# Side-chain replacements in a minibinder against UPF0102 protein E4H42_03400

The target is UPF0102 protein E4H42_03400 from Chromatiales, possibly a single domain of it: MEYRRTGLVGQRAEQFAFGYLQKHGLRPIARNFHRRGGEIDLIMLDGECLTFIEVRYRASTAFGSASQTVDFHKQRKIIRTAALFVAQSRRYATHTMRFDIVAIEGSEELNVEWIKDAFRPNNSTL

The starting binder is a helical protein of 78 residues: MEEIIKKILELIKTIGELVEKNPKFAPRFEFFVSTVKFIIYLYAHSGSGSSEEEEEIYEDLEDLLEILENFYEEIKSQ

A model of the two together, with the target as the first chain:
């Protein structure tokens, strides 16, 4: 049977990111929103901005070599899933939208890098 | 693929005219349009597009077409 602490490490990272963002004033909307193979880890309000958050976890890394980018295949799935979320409710009719990455790093003590506006669907320079 | 893209772009143009008359819909419209543009860009610039990736993109465009059709009906009901 798989080691239960491995699964709990992933859950701990997401919960840590959630608590971190709440301390910074974001309000929770949804967690682990799924549609047809796409998933968004956290959906939260940053004031009038509906924020879709991808949580990345890394136990440890060499300084300066860590990349927290999300490849375009995954970006497509996240952005399409966000569009489905927005479409199912009129609550967010006047909100702006933003996609963030929260990178959680470490094992005993967790460190956070919050990359606001990490990617956009309307970035024509792609 | 080209047929669904053409249908989506024609619908976006029609919705855009309605949104100009009713700007409260602009934030959602702009988000949906940006999403469509991003997906089309990825399709057009995918040098290694597999049949599986192309099928996923087509399915994403089908989702967006449905979103836009429902959005169009919502705006018209105003």
């Amino acid at each position: 049977m798989e080691y239960r602490r491995t699964g709990l490490v992933g859950q701990r990272a997401e919960q840590f990111a959630f608590g971190y963002l709440q301390k910074h004033g974001l309000r929770p909307i949804a967690r682990n929103f799924h549609r047809r193979g796409g998933e968004i880890d956290l959906i939260m309000l940053d004031g009038e901005c509906l924020t879709f958050i991808e949580v990345r976890y890394r136990a440890s890394t060499a300084f300066g070599s860590a990349s927290q980018t999300v490849d375009f295949h995954k970006q497509r799935k996240i952005i399409r899933t966000a569009a489905l979320f927005v479409a199912q409710s009129r609550r967010y009719a006047t909100h702006t939208m933003r996609f963030d990455i929260v990178a959680i790093e470490g094992s005993e003590e967790l460190n956070v890098e919050w990359i606001k506006d990490a990617f956009r669907p309307n970035n024509s320079t792609l | 693929m080209e047929e669904i893209i053409k249908k989506i772009l024609e619908l976006i143009k029609t919705i855009g005219e309605l949104v100009e008359k009713n700007p409260k819909f602009a934030p959602r419209f702009e988000f949906f349009v940006s999403t469509v543009k991003f997906i089309i860009y990825l399709y057009a610039h995918s040098g290694s597009g597999s049949s599986e990736e192309e099928e996923e993109i087509y399915e994403d465009l089908e989702d967006l077409l449905e979103i836009l059709e429902n959005f169009y009906e919502e705006i018209k009901s105003q």

The site centres on a helical stretch of the target, from F72 to A87. It combines a nonpolar face (I79, A82, A83, V86, A87) with positively charged R76 and R80. Strand residues M97 and F99 and loop residues R36, R90, T94 and P121 lie around it. The binder's helix 2 supplies mostly nonpolar contacts, and its helix 3 mostly acidic ones.

All structures and effects on binding described here are computed by a prediction model, not measured in a laboratory. Each variant is built on the current lead, initially the starting binder, and compared with it. Replacements are always in the binder.

## F32→I

The binder's F32, in helix 2, rests on the target's A83, V86 and A87. F32→I is likely a large setback. I32 keeps no stable contact with the target, and the binder's F31 loses V86. Isoleucine is shorter and branches close to the backbone, so it probably cannot cover this patch as a ring does.

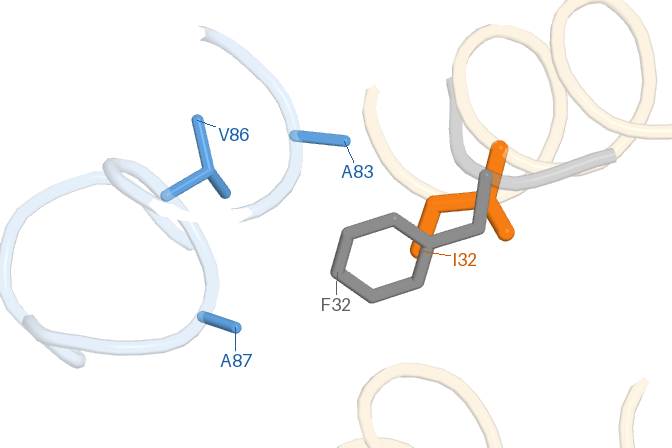
F32→I beside target A83, V86 and A87, with the old side chain gray, the new one orange and target residues blue. Dashes in these pictures mark polar contacts in a single prediction; the discussion ignores those that don't recur across predictions.

## F32→Y

The same ring over target A83, V86 and A87 now receives a hydroxyl. Against the target, F32→Y makes for an essentially unchanged binder in the prediction, so the lead keeps F32. Y32 holds A83 and V86 but not A87. Preserving the flat aromatic surface appears to be enough.

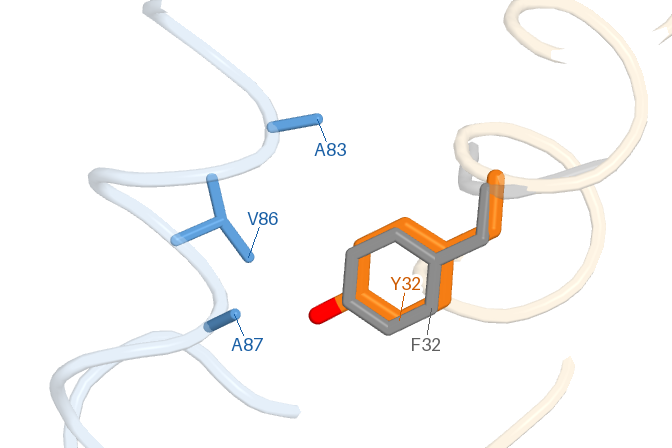
F32→Y with target A83, V86 and A87.

## F31→L/F32→M

Next to F32 in helix 2, the binder's F31 nestles among target A82, A83, V86, M97, F99 and P121. Under F31→L/F32→M, the interface is predicted to become much weaker. The binder shifts position: L31 meets V86, A87 and A93, while M32 only grazes A87. The rings may set where the helix sits, though their separate roles cannot be read from a joint change.

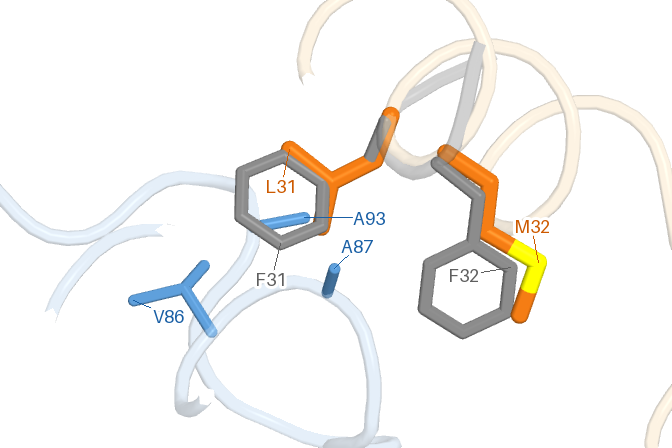
F31→L/F32→M with target V86, A87 and A93, the old binder superimposed on the new pose.

## F31→Y/F38→Y

Hydroxyls go onto F31, in its nonpolar pocket, and F38, which lies farther along helix 2 against target Q75, R76, I79 and P121. When you put F31→Y/F38→Y into the binder, predicted affinity falls sharply. Y31 hydrogen-bonds to the I79 backbone but loses V86, and Y38 retains only I79 and P121. The new bond may not repay the cost of fitting polar groups into close packing, and either tyrosine could be responsible.

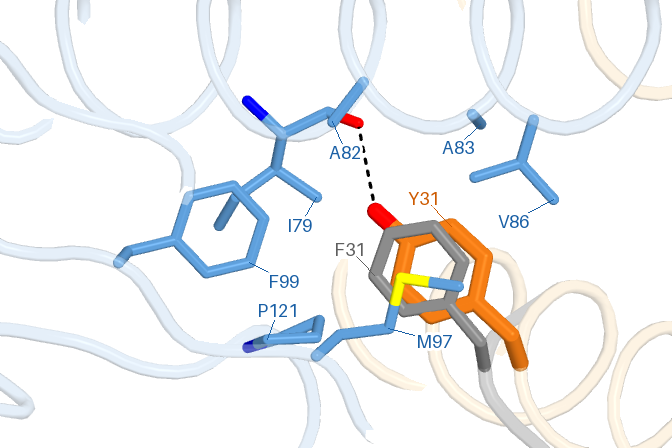
F31→Y with target I79, A82, A83, V86, M97, F99 and P121.

## F38→T/I67→V

Both side chains shrink: F38, which spans target Q75, R76, I79 and P121, and I67 in helix 3, which touches target A83, L84 and A87. The binder bearing F38→T/I67→V is expected to stick less well than the current lead. T38 trades the ring's packing for a hydrogen bond to the backbone of target N122, and V67 reaches only A87. Lost nonpolar coverage at either position is a plausible cause.

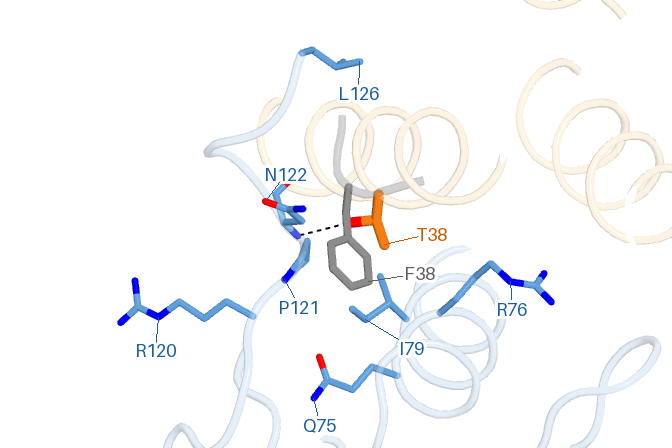
F38→T with target Q75, R76, I79, P121 and N122 among the residues drawn.

## P27→R

The binder's P27, early in helix 2, touches T94 in a target loop. P27→R is likely an improvement, and this variant becomes the current lead. R27 hydrogen-bonds to the T94 backbone and lies along T94, H95 and T96. The longer side chain may engage the loop better, although simply removing proline's constraint on the backbone could also help.

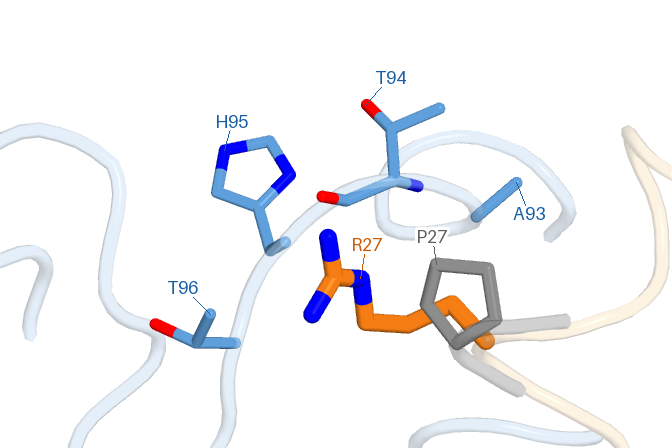
P27→R with target A93, T94, H95 and T96.

## F32→L/F38→L

Leucine replaces the ring over target A83, V86 and A87 and the ring beside Q75, R76, I79 and P121. Against the target, F32→L/F38→L is predicted to make for a far worse binder. L32 touches only A87, and L38 meets I79, P121 and L126. The binder's R28 also loses V86 and approaches the similarly charged target R90. Hydrophobicity alone seems insufficient at one or both positions.

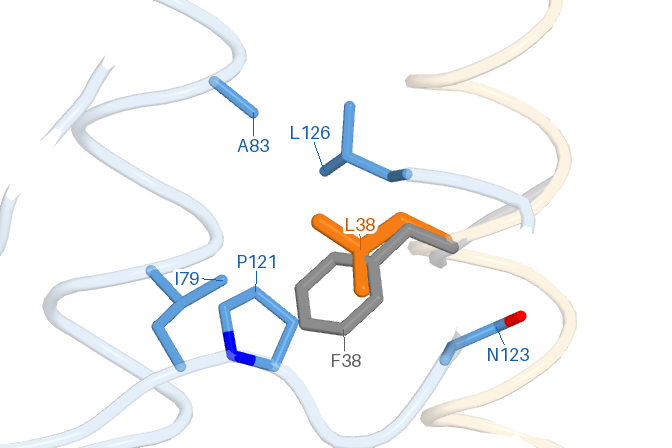
F38→L with target I79, A83, P121, N123 and L126, the old binder superimposed on the new pose.

## F38→I

Here F38 changes alone, testing its contacts with target Q75, R76, I79 and P121. Under F38→I, the modelled interface becomes much weaker. I38 keeps I79 and P121 but misses Q75 and R76, as did tyrosine, threonine and leucine. Phenylalanine's shape probably lets it bridge the target helix and the P121 loop particularly well.

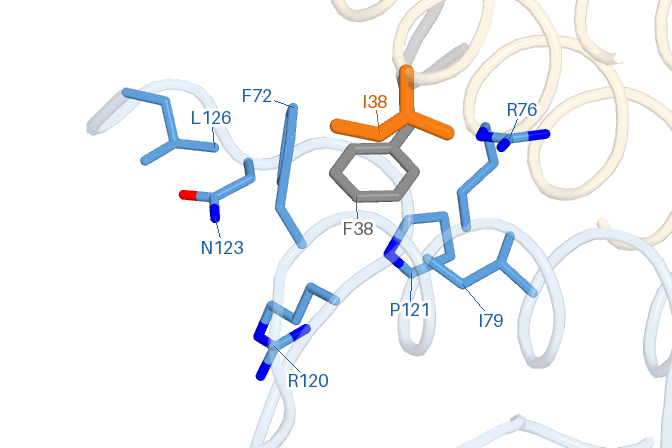
F38→I with target F72, R76, I79 and P121 among the residues drawn.

## S34→D

The binder's S34, in helix 2, touches target P121. When you put S34→D into the binder, predicted affinity holds, and the lead keeps serine. D34 stays against P121 and adds packing and a hydrogen bond with N122. Such a bond may gain little because both partners give up bonds to water to form it.

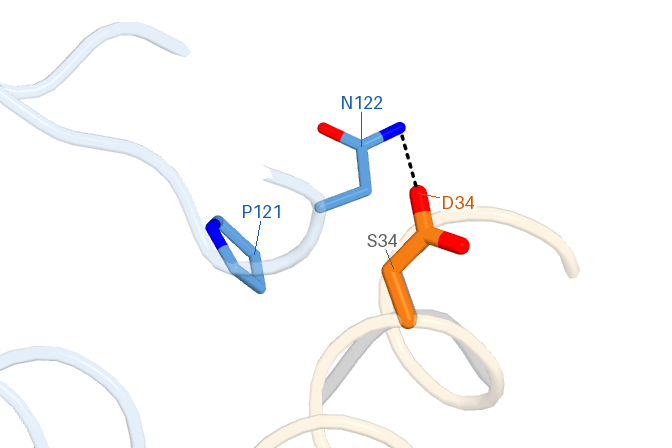
S34→D with target P121 and N122.

## L42→V/D63→L

L42, in helix 2, contacts target F72 and R76, while D63, in helix 3, forms salt bridges with target R36 and R80. The binder bearing L42→V/D63→L is expected to stick about as well as the current lead, which stays in place. V42 keeps only R76, and L63 lies against R36 and R80. The binder's Y41 picks up F72 and its E66 pairs with R36, so neighbours may make up for what is lost.

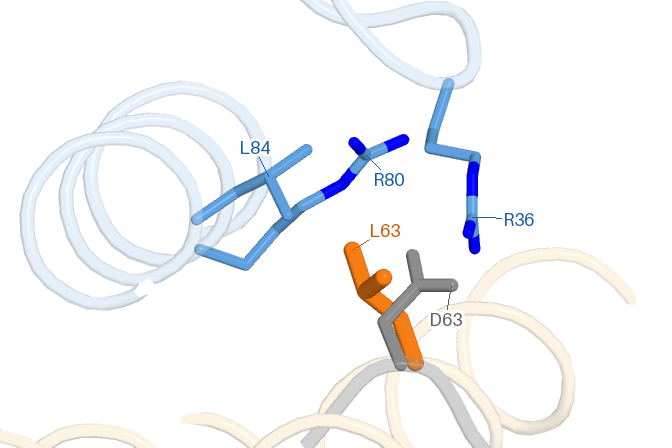
D63→L with target R36, R80 and L84.

## R28→Q/I39→W

Both positions are in helix 2, where R28 leans on target V86 and A93, and I39 touches target R76 in the current lead. R28→Q/I39→W is likely a major setback. Q28 keeps the same partners and W39 extends to I79 and R80, but the binder's F38 loses Q75 and its I57 loses R76. The bulky tryptophan may disturb its neighbours, although an effect of removing R28 cannot be excluded.

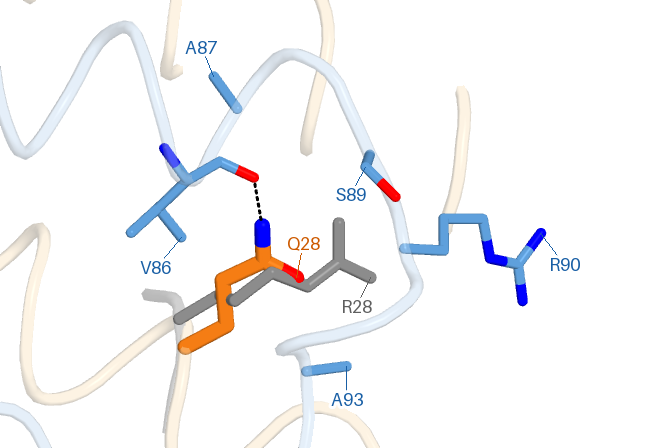
R28→Q with target V86, A87, S89, R90 and A93.

## F31→Y/L42→W

F31 occupies the pocket that includes target V86, M97 and F99, and L42 meets target F72 and R76. Against the target, F31→Y/L42→W makes for a much poorer binder in the prediction. Y31 hydrogen-bonds to the backbone at I79 and A83 but again loses V86, and W42 touches only F72. Both Y31 variants fare badly, suggesting that the pocket disfavors a hydroxyl, but neither tests it alone.

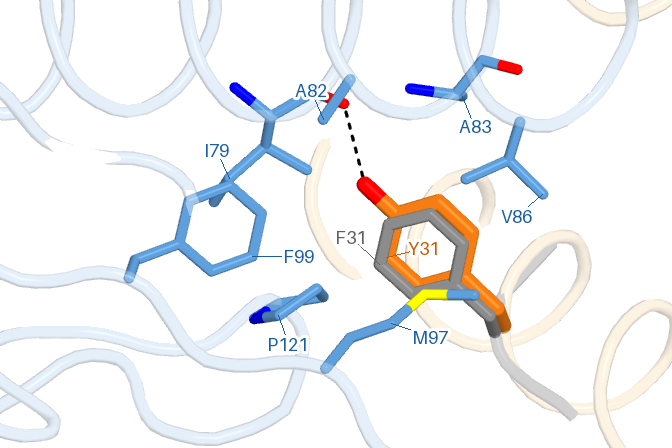
F31→Y with target I79, A82, A83, V86, M97, F99 and P121.

## E53→A

The binder's E53, in helix 3, has no lasting contact with the target. Under E53→A, the interface is predicted to become neither stronger nor weaker, and the lead is retained. A53 makes no stable contact either, so the glutamate was probably contributing little.

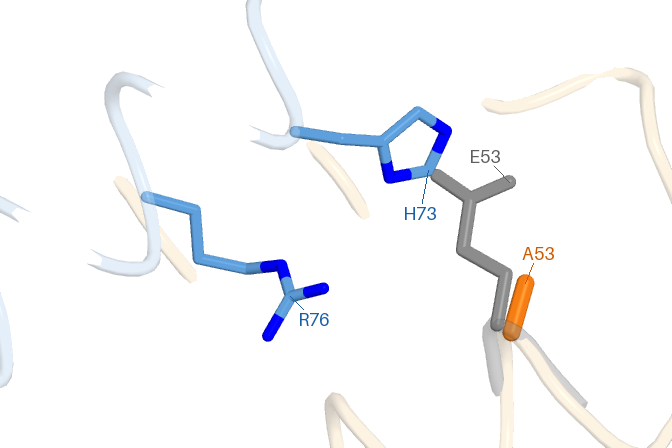
E53→A with target H73 and R76.

## D60→S

In the current lead, D60 in helix 3 forms salt bridges with target R76 and R80 and also packs against R80. When you put D60→S into the binder, computed affinity drops steeply. S60 only brushes these arginines, and a new salt bridge between binder E66 and target R36 does not make up the loss. A negative charge placed between R76 and R80 appears central to this interface.

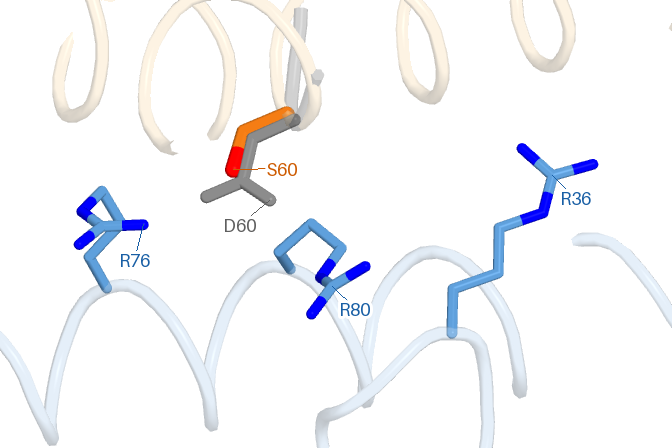
D60→S with target R36, R76 and R80.

## E59→W/E74→Y

In helix 3, E59 makes only glancing contact with target R36 in the current lead, while E74 lies against target R90 and forms a salt bridge with it. The binder bearing E59→W/E74→Y should, by prediction, stick about as well as the lead, so neither replacement is kept. W59 makes a backbone hydrogen bond to R36, and Y74 still rests on R90. These charges seem dispensable, perhaps because the new contacts substitute for them.

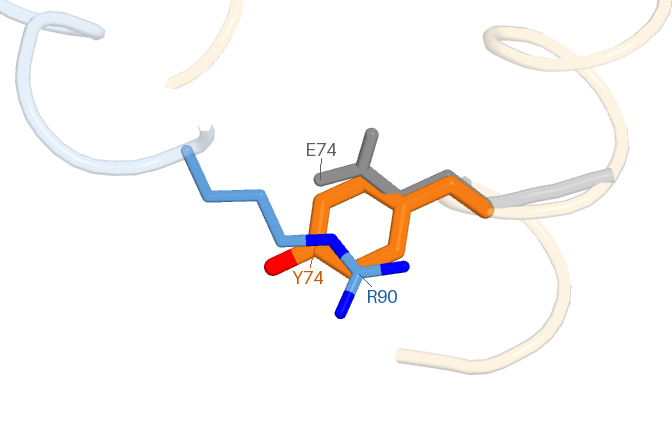
E74→Y with target R90.

## F32→I alongside R27

Isoleucine again replaces the ring covering target A83, V86 and A87, now in the lead that carries R27. F32→I is likely a severe setback here too. I32 scarcely reaches A87, the binder's R27 loses H95 and T96, and its R28 loses V86. The ring probably helps seat this whole end of helix 2.

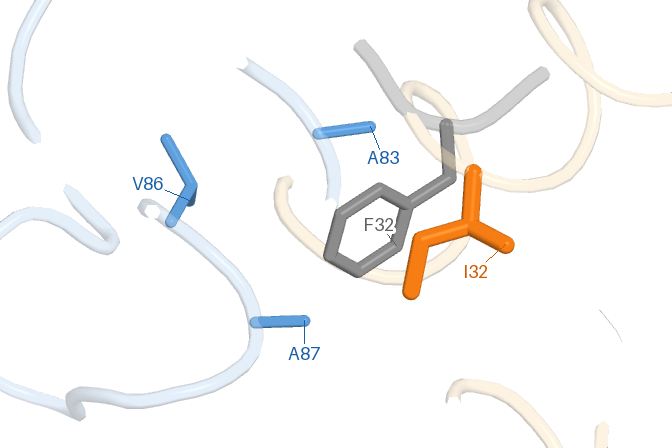
F32→I with target A83, V86 and A87.

## R27→I/E53→H

The binder's R27 runs along target T94, H95 and T96 and hydrogen-bonds to the T94 backbone, whereas E53 has no settled partner. Against the target, R27→I/E53→H is predicted to make for a better binder, and it becomes the current lead. I27 touches only T94, H53 meets target H73, and the binder's E56 gains a salt bridge with target K77. The added helix 3 contacts may explain the gain, but neither replacement is isolated. The arginine's hydrogen bond appears not to be essential.

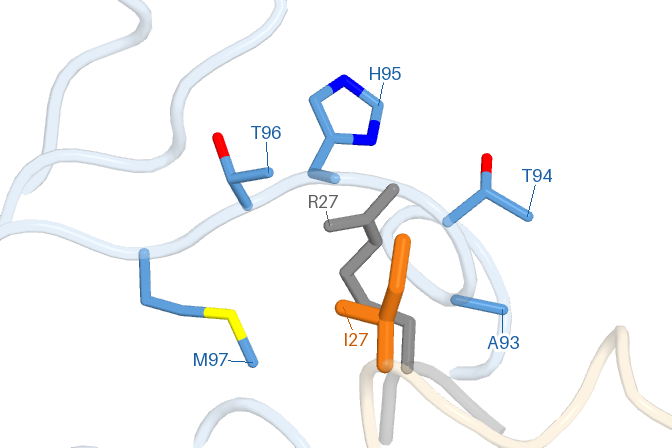
R27→I with target A93, T94, H95, T96 and M97.

## E56→V

The binder's E56, in helix 3, now forms salt bridges with target R76 and K77. Under E56→V, the interface is expected to become far weaker. The model cannot place this variant reliably, so there are no new contacts to interpret. Valine removes the charge and is less favorable in a helix, and either change could matter.

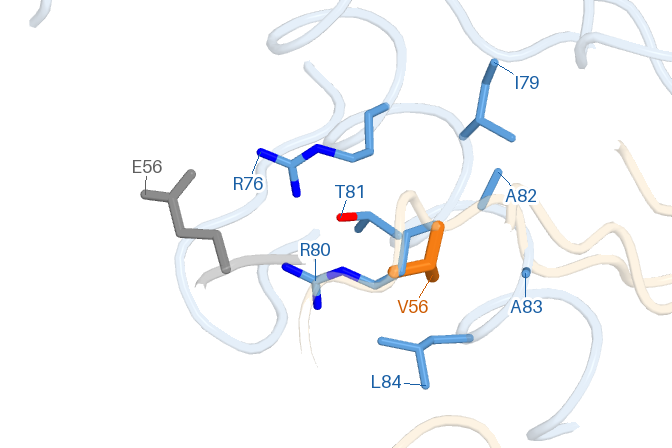
E56→V with target R76, I79, R80 and nearby residues, the variant superimposed on the earlier design's pose.

## The resulting design

The best design overall carries P27→I/E53→H, with position 27 reached by way of arginine. It is predicted to bind far better than the starting binder, and its interface is modelled with confidence.

Its sequence is: MEEIIKKILELIKTIGELVEKNPKFAIRFEFFVSTVKFIIYLYAHSGSGSSEHEEEIYEDLEDLLEILENFYEEIKSQ

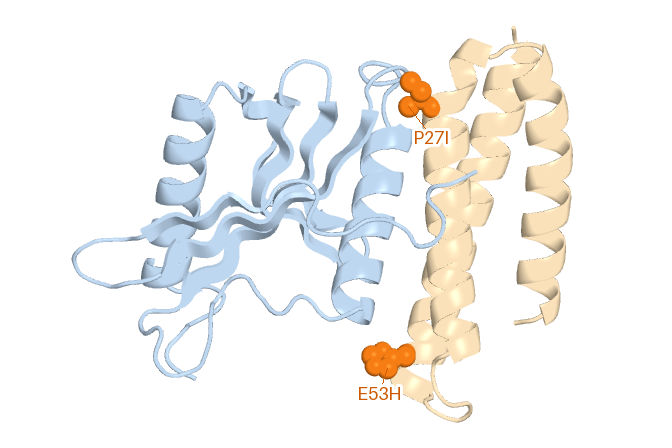
The final complex, with the target pale blue, the binder pale orange and side chains that differ from the start as orange spheres.

## What this target wants from a binder

The predictions favor an aromatic core on binder helix 2. Position 32 needs a ring, phenylalanine or tyrosine, over target A83 and V86. Position 38 does best with phenylalanine reaching Q75, R76, I79 and P121. Phenylalanine also looks preferable at position 31, against M97 and F99, although it was only ever replaced together with another residue.

On helix 3, the predictions favor acidic side chains at positions 56 and 60, facing target R76, K77 and R80. The charges at binder positions 53, 59, 63 and 74 appear more negotiable, and position 34 accepts serine or aspartate. The best modelled combination places isoleucine at 27, beside target T94, and histidine at 53, beside target H73.

The predictions argue against swapping the core rings for aliphatic side chains or removing the acids at 56 and 60. More tentatively, since these come from paired replacements, they disfavor tyrosine at 31, tryptophan at 39 or 42, and a smaller residue at 67. An added hydrogen bond is not in itself a sign of better predicted binding, especially when existing packing is lost.